Engineer: How does a small helical protein grip a surface where aromatic side chains sit among charged ones? It has to cover the rings without stranding the charges away from water. The target is the chi subunit of DNA polymerase III, from Burkholderiales.

Target sequence: MGKVEFHHGVGDKLSYACRLLRKAYKAGAKVVVTGDAATLRTLDKQLWVFDDQEFLPHVMAQPGQTVPPRQHDTPIWLSVDPDTAPGERGILINLGQEMPPGMARFERLFDIVSSAPDDRQLGRQRWKAYAAMGWQVQPHEVKE

Starting binder, 63 residues: QRRDLSKLQKIVKRKIRKILEYFKKGGYSFGEFTLKDFLEQLFRAYFDQFDDPEELEEILKEF

In silico complex, binder last:
């Protein structure tokens, strides 16, 4: 039912994610980013500094953390558990190697795959799984 | 490019003021970091050339 934007051939996932998130932010989109905790901690820091002039407002929600309600409208939400993200958010970005949890809540999924051989193999497995679930998979080759 | 450092410092200081204003409006916290720790992390991300703690402390006094 949903659509997967499958971005492959990426050199640096975090740099790519920052640029993708900047585009989504400027378009007014509300986004959840998921992956392993270490990747999200690094992305959290990079979103404050990667652009010389601007920053991307975001929240990193820790498991079990109660985030204050005034932060619930934050456009970029980093979480290992996307189901806990508040409000209606249309886009999920998967930076992890596993099938992203909670993907059924989202209309569009961005799946980011680096050029590393192991990551490519796991990405191909996710592609097959998305297709088997009935999601429309749109490939985007990013030669980095 | 040490000669471009003062221009970069101005850009980063302006950006940090915007971030701090955003935090004040939204009531955000830095988690387990103090404001000083957060600012040091941001400055070091831009200025990996800071070797002198006194120079860094002088810059941080502005915030």
């Amino acid at each position: 039912m949903g659509k997967v934007e499958f971005h492959h051939g990426v050199g640096d996932k975090l740099s790519y994610a920052c640029r993708l998130l900047r585009k989504a932010y400027k378009a007014g989109a509300k986004v959840v980013v998921t992956g392993d905790a270490a990747t999200l901690r690094t992305l959290d820091k990079q979103l404050w500094v990667f652009d010389d002039q601007e920053f991307l407002p975001h929240v990193m929600a820790q498991p079990g953390q109660t985030v204050p309600p005034r932060q619930h409208d934050t456009p970029i939400w980093l979480s290992v558990d996307p189901d806990t993200a508040p409000g209606e958010r249309g886009i999920l970005i998967n930076l992890g190697q596993e099938m992203p949890p909670g993907m059924a809540r989202f209309e569009r999924l961005f799946d980011i795959v680096s050029s590393a051989p192991d990551d490519r193999q796991l990405g191909r497995q996710r592609w097959k799984a998305y297709a088997a679930m009935g999601w429309q998979v749109q490939p985007h080759e990013v030669k980095e | 490019q040490r000669r471009d450092l003062s221009k970069l410092q101005k850009i980063v200081k302006r950006k940090i003021r915007k971030i701090l204003e955003y935090f004040k409006k939204g009531g955000y916290s830095f988690g387990e970091f103090t404001l000083k720790d957060f600012l040091e992390q941001l400055f070091r991300a831009y200025f990996d050339q800071f070797d002198d703690p006194e120079e860094l402390e002088e810059i941080l006094k502005e915030f």

Analyst: Both shape and polarity have to match. Every structure and outcome here comes from computation, with no laboratory measurement behind it.

Engineer: What does Ala45→Ile do in the binder's second helix?

Analyst: Predicted binding is weaker. The mutation swaps a methyl group for a bulky, branched side chain, but neither version has a reliable placement on the target, so no contact can explain the difference. The starting design remains the parent sequence.

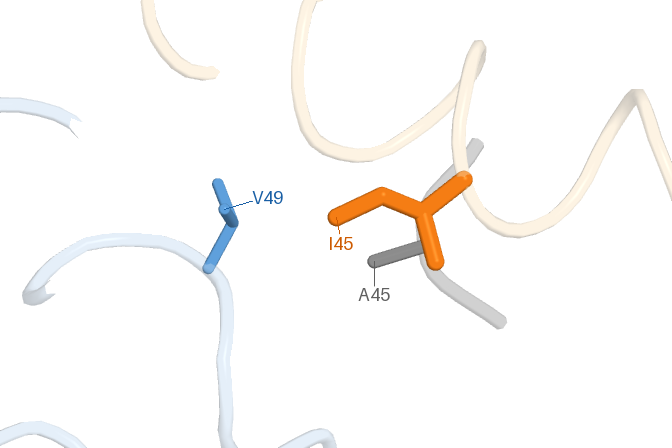
Ala45→Ile near target Val49, with the old binder laid onto the new pose, the old side chain gray, the new one orange and target residues blue. Only one of the repeated predictions is pictured each time, with dashes for its possible hydrogen bonds; the text goes by what most predictions agree on, which may be fewer bonds.

Engineer: And Arg14→Ile, in the first helix?

Analyst: This candidate has far stronger predicted binding and becomes the parent sequence. The binder now settles into a defined position, where Ile14 just grazes the target's Asp52 and Gln53. Such light contact hardly accounts for the gain. Replacing a long, charged side chain may instead influence how the helix docks as a whole.

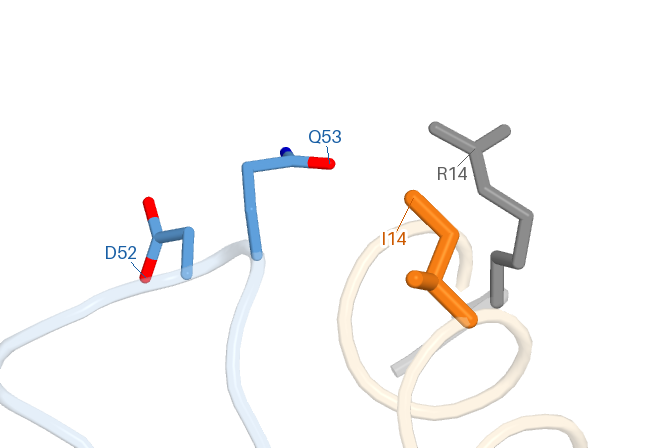
Arg14→Ile beside target Asp52 and Gln53.

Engineer: How does Phe33→Ile fare?

Analyst: It weakens predicted binding, so Phe33 stays. Both side chains rest against the target's Arg70. A flat ring may suit arginine's flat, charged tip better than a branched aliphatic group does, though the contacts alone don't distinguish them.

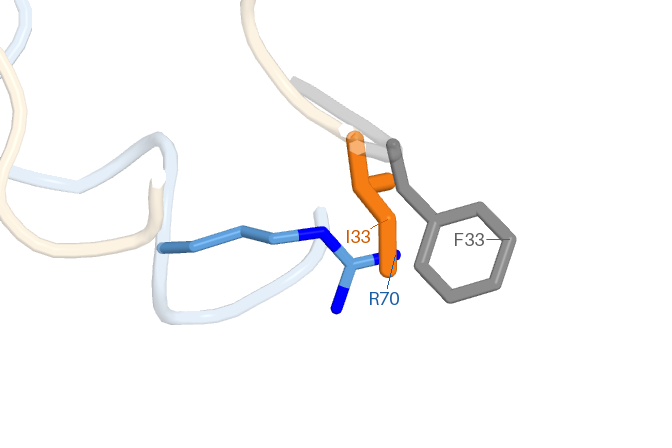
Phe33→Ile beside target Arg70.

Engineer: What about Gln41→Met, in the second helix?

Analyst: Binding is predicted to be weaker, and the mutation is dropped. Gln41 lies against the target's Trp48, and methionine does too. It has a similar reach but lacks the polar amide, so greater hydrophobicity evidently isn't enough to improve this contact.

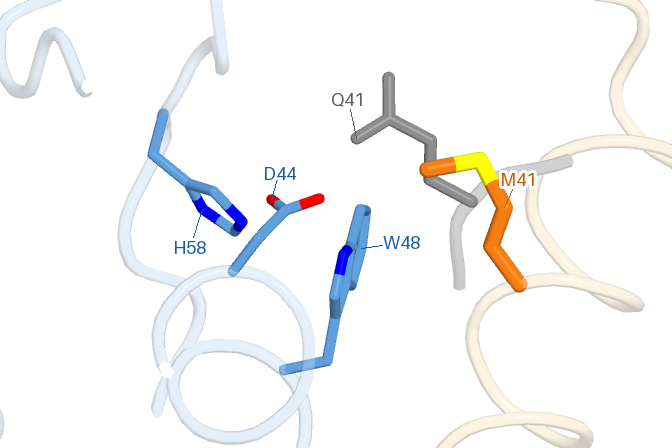
Gln41→Met with target Asp44, Trp48 and His58.

Engineer: Suppose that position takes a charge, with Gln41→Arg.

Analyst: The candidate comes out weaker in predicted binding than the parent sequence, which stands. Arg41 still meets Trp48, but the binder's Ile19 loses contact with that ring, and its Tyr46 loses a hydrogen bond to the Trp48 backbone. The longer side chain may unsettle the fit around the tryptophan.

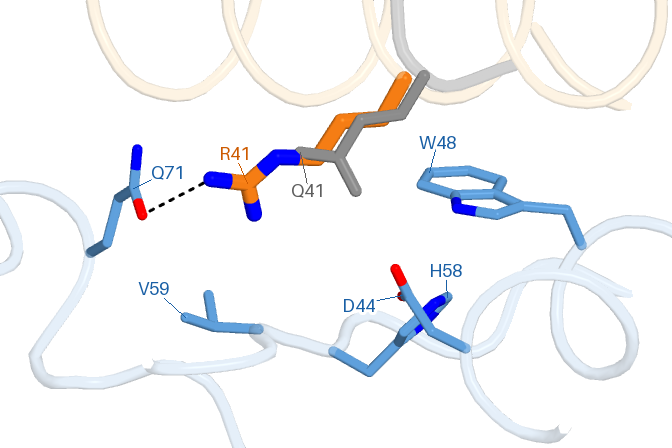
Gln41→Arg with target Asp44, Trp48, His58, Val59 and Gln71.

Engineer: What happens with Gly26→Leu, at the end of the first helix?

Analyst: Predicted binding is stronger, and Leu26 joins the parent sequence. Neither residue makes lasting contact with the target, so the effect is presumably indirect. Leucine favors a helix much more than flexible glycine does and might steady this part of the binder.

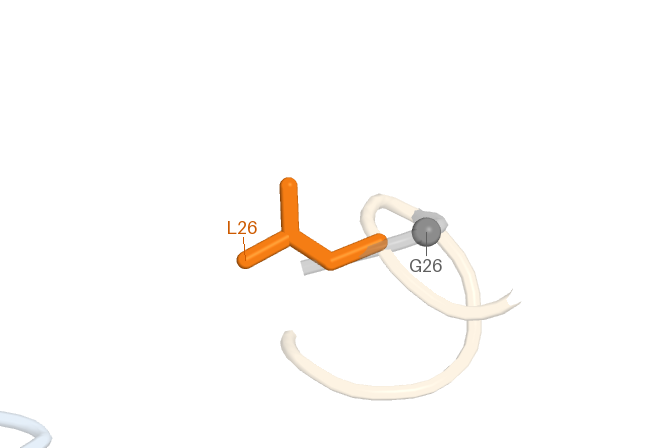
Gly26→Leu, with no target residue close enough to draw.

Engineer: Does Phe33→Tyr make a difference?

Analyst: Predicted binding is about the same, so the parent sequence keeps phenylalanine. Tyr33 only brushes the target's Arg70, where Phe33 sits firmly against it. Since that looser contact costs nothing evident, close packing on Arg70 can't be the whole reason isoleucine does worse. An aromatic ring may help in some other way.

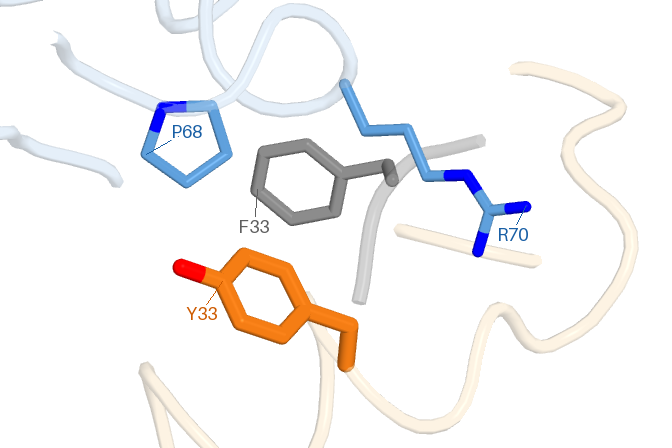
Phe33→Tyr near target Pro68 and Arg70, with the old binder laid onto the new pose.

Engineer: What is the effect of Phe38→Ala, in the second helix?

Analyst: Weaker predicted binding, so this candidate is set aside. Phe38 covers the target's Trp48, Phe55 and Pro57, whereas alanine scarcely reaches Trp48. The binder's Ile14 also leaves Gln53, and its Asp37 loses a hydrogen bond to Gln71. In this sequence, a new hydrogen bond from Lys18 to the target's Gln53 backbone apparently can't make up for those losses.

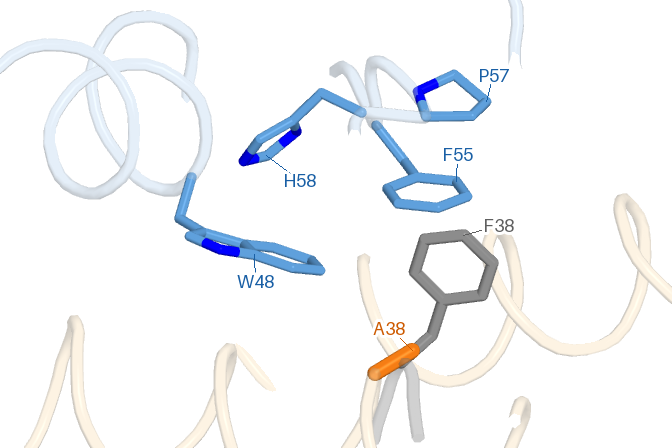
Phe38→Ala with target Trp48, Phe55, Pro57 and His58.

Engineer: And Ile19→Leu, which only moves a branch in the side chain?

Analyst: Predicted binding is far weaker, and Ile19 stays. Isoleucine touches both Trp48 and Phe55 on the target, while leucine keeps only Phe55. Elsewhere, binder Tyr22 gains contact with Pro75, Tyr28 with Arg70, and Tyr46 forms a hydrogen bond to Asp52, while the bond from Asp37 to Gln71 disappears. That suggests a shifted interface, in which the added contacts don't repay the poorer fit against Trp48.

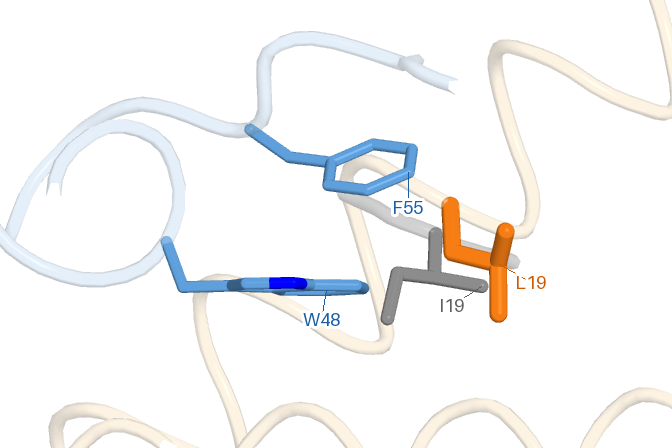
Ile19→Leu with target Trp48 and Phe55.

Engineer: Where does Phe47→Ala lead?

Analyst: To stronger predicted binding, and Ala47 is carried forward alongside Ile14 and Leu26. This second-helix position has no persistent target contact before or after, and the binder's Asp37 even loses its hydrogen bond to Gln71. The contacts don't explain the gain, though removing a large ring might let the helices settle differently.

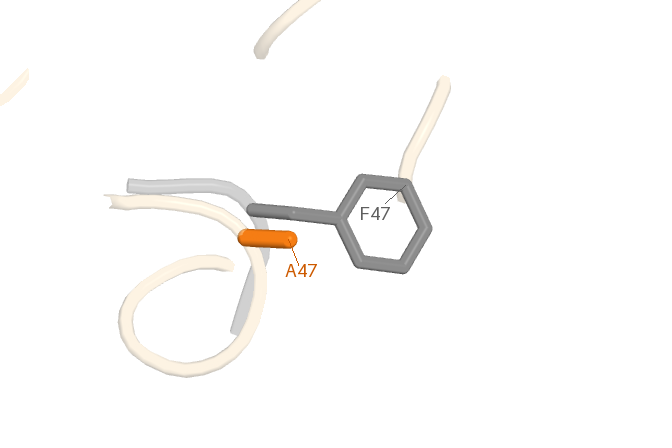
Phe47→Ala, with no target residue near enough to show.

Engineer: How does Ile19→Val compare?

Analyst: It leaves predicted binding essentially unchanged, and the parent sequence keeps isoleucine. Valine is smaller but still reaches both Trp48 and Phe55. Like isoleucine, and unlike leucine, it branches right next to the backbone, so that shape appears to matter more than volume.

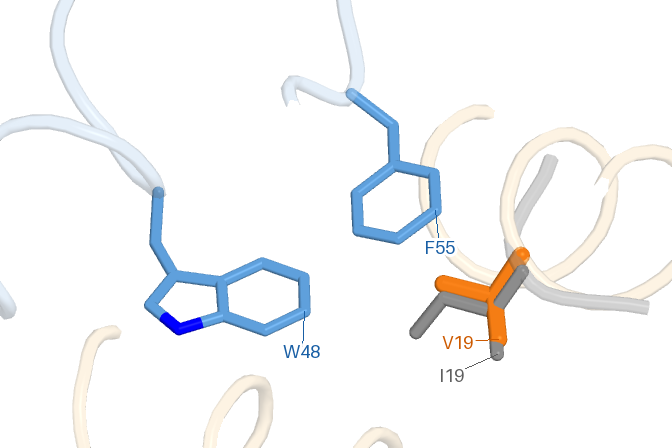
Ile19→Val with target Trp48 and Phe55.

Engineer: What does Gln41→His give?

Analyst: A candidate whose predicted binding is weaker, so glutamine stays. Histidine keeps the contact with the target's Trp48, and binder Glu32 gains a salt bridge with Arg70, but Tyr46 loses its hydrogen bond to the Trp48 backbone. Polarity alone seems insufficient, and the rigid ring may fit less well than a flexible amide.

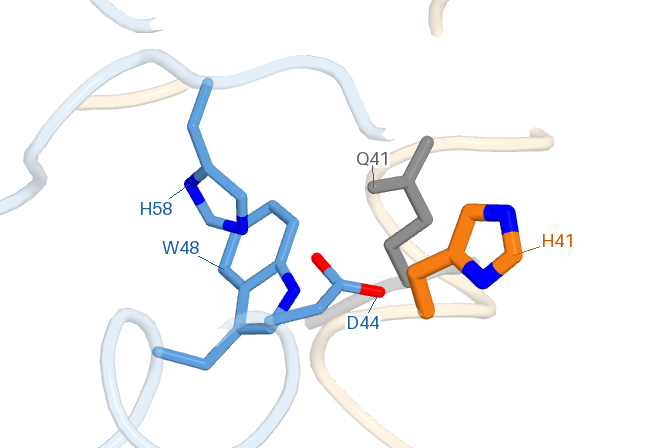
Gln41→His with target Asp44, Trp48 and His58.

Engineer: What about Lys15→Tyr, in the first helix?

Analyst: Binding is predicted to be far weaker, and the mutation is rejected. Lys15 donates hydrogen bonds to the target backbone at Trp48, Asp51 and Glu54, and lies against Asp52 and Glu54. With tyrosine, the binder no longer has a dependable placement at all. Lysine's positive tip suits backbone oxygens in an acidic loop, and a neutral, bulky ring probably can't replace that anchor.

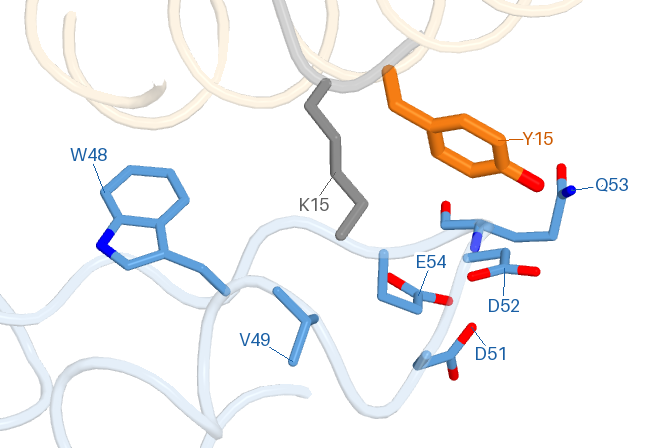
Lys15→Tyr, with the variant laid onto the earlier design's pose beside target Trp48, Val49, Asp51, Asp52, Gln53 and Glu54.

Engineer: And Gln41→Ile?

Analyst: Predicted binding becomes far weaker, leaving the parent sequence as it is. Ile41 still contacts the target's Trp48, so the contacts don't explain the size of the drop. Methionine, arginine, histidine and isoleucine all reach that ring and all fall short, which suggests that glutamine's particular combination of length, flexibility and neutral polarity suits the spot.

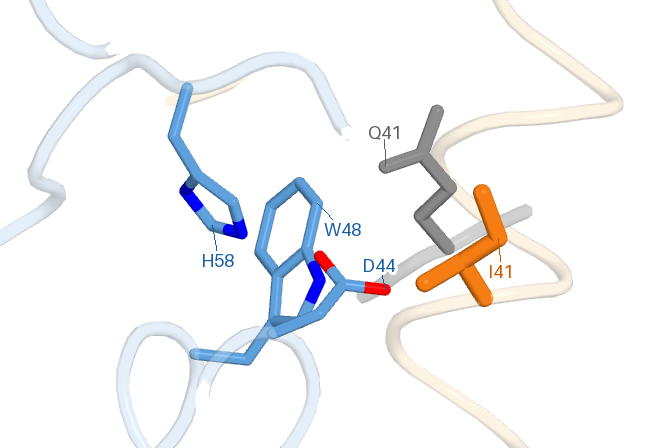
Gln41→Ile with target Asp44, Trp48 and His58.

Engineer: What happens with two mutations together, Ile14→Arg/Phe38→Ala?

Analyst: Predicted binding is stronger, and both enter the parent sequence. Arg14 rests on the target's Gln53, as Ile14 does, while Ala38 gives up Phe55 and only skims Trp48. The binder's loop engages Arg70 through a hydrogen bond from the Gly27 backbone and a salt bridge from Glu32. Meanwhile, Lys15 loses its backbone bond to target Glu54, and Tyr46 its bond to Trp48.

Neither mutation can take the credit alone. In earlier sequences, arginine at 14 and alanine at 38 each do worse than the alternative, so their value seems to depend on context. The smaller residue at 38 may let the loop approach Arg70.

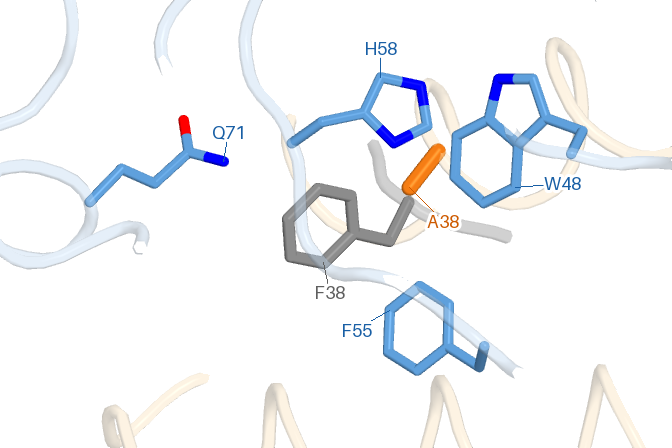
Phe38→Ala, one mutation of the pair, with target Trp48, Phe55, His58 and Gln71.

Engineer: How does Ile19→Val behave in this parent sequence?

Analyst: There is no appreciable change in predicted binding, so Ile19 is retained. Both residues again contact the target's Trp48 and Phe55. Valine is therefore tolerated with either a large or a small side chain at binder position 38.

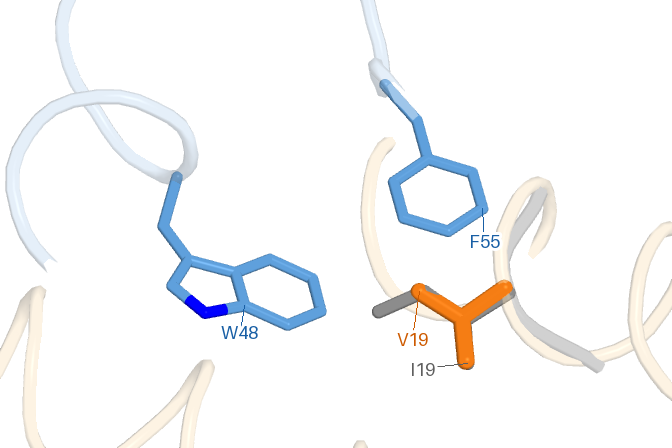
Ile19→Val in the current parent sequence, with target Trp48 and Phe55.

Engineer: Which design comes out best overall?

Analyst: The one carrying Gly26→Leu/Phe38→Ala/Phe47→Ala, with position 14 back to its original arginine. Its predicted binding is far stronger than that of the starting design, and its interface is modelled with confidence.

Final sequence: QRRDLSKLQKIVKRKIRKILEYFKKLGYSFGEFTLKDALEQLFRAYADQFDDPEELEEILKEF

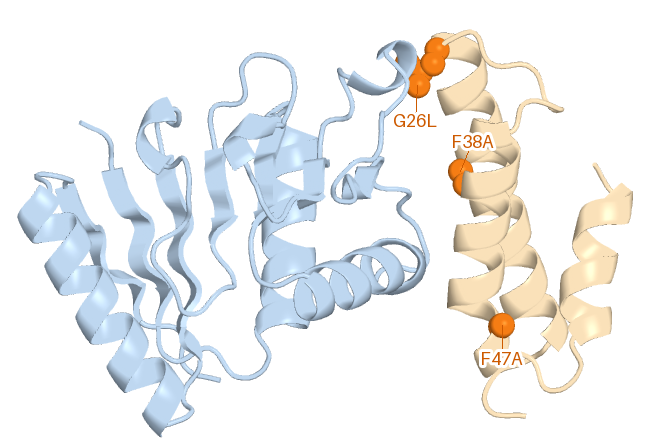
The whole final complex, with the target pale blue, the binder pale orange and the side chains that differ from the start as orange spheres.

Engineer: So what does this target want from a binder?

Analyst: The predictions favor nonpolar cover for its aromatic patch, with polar anchors alongside. The target's Trp48 is surrounded by binder Ile19, Gln41, Leu42 and Ala45, while Lys18, Ile19 and Tyr22 cover Phe55. Tyr22 also meets Pro57, and Tyr46 meets Val49. Position 19 does best with isoleucine or valine, and position 41 with glutamine.

At the target's acidic loop, they favor lysines that reach the backbone: binder Lys15 bonds to Trp48 and Asp51, and Lys18 to Gln53, with Ile11 and Arg14 resting on Asp52 and Gln53. The target's Arg70 takes a backbone hydrogen bond with Gly27, the ring of Tyr28 and the negative charge of Glu32.

The substitutions to avoid are tyrosine at 15, leucine at 19, isoleucine at 33, and methionine, arginine, histidine or isoleucine at 41. Away from the interface, the predictions favor Leu26 and Ala47. They favor Ala38 only in the later sequence with Arg14, so a mutation is best judged within the sequence that carries it.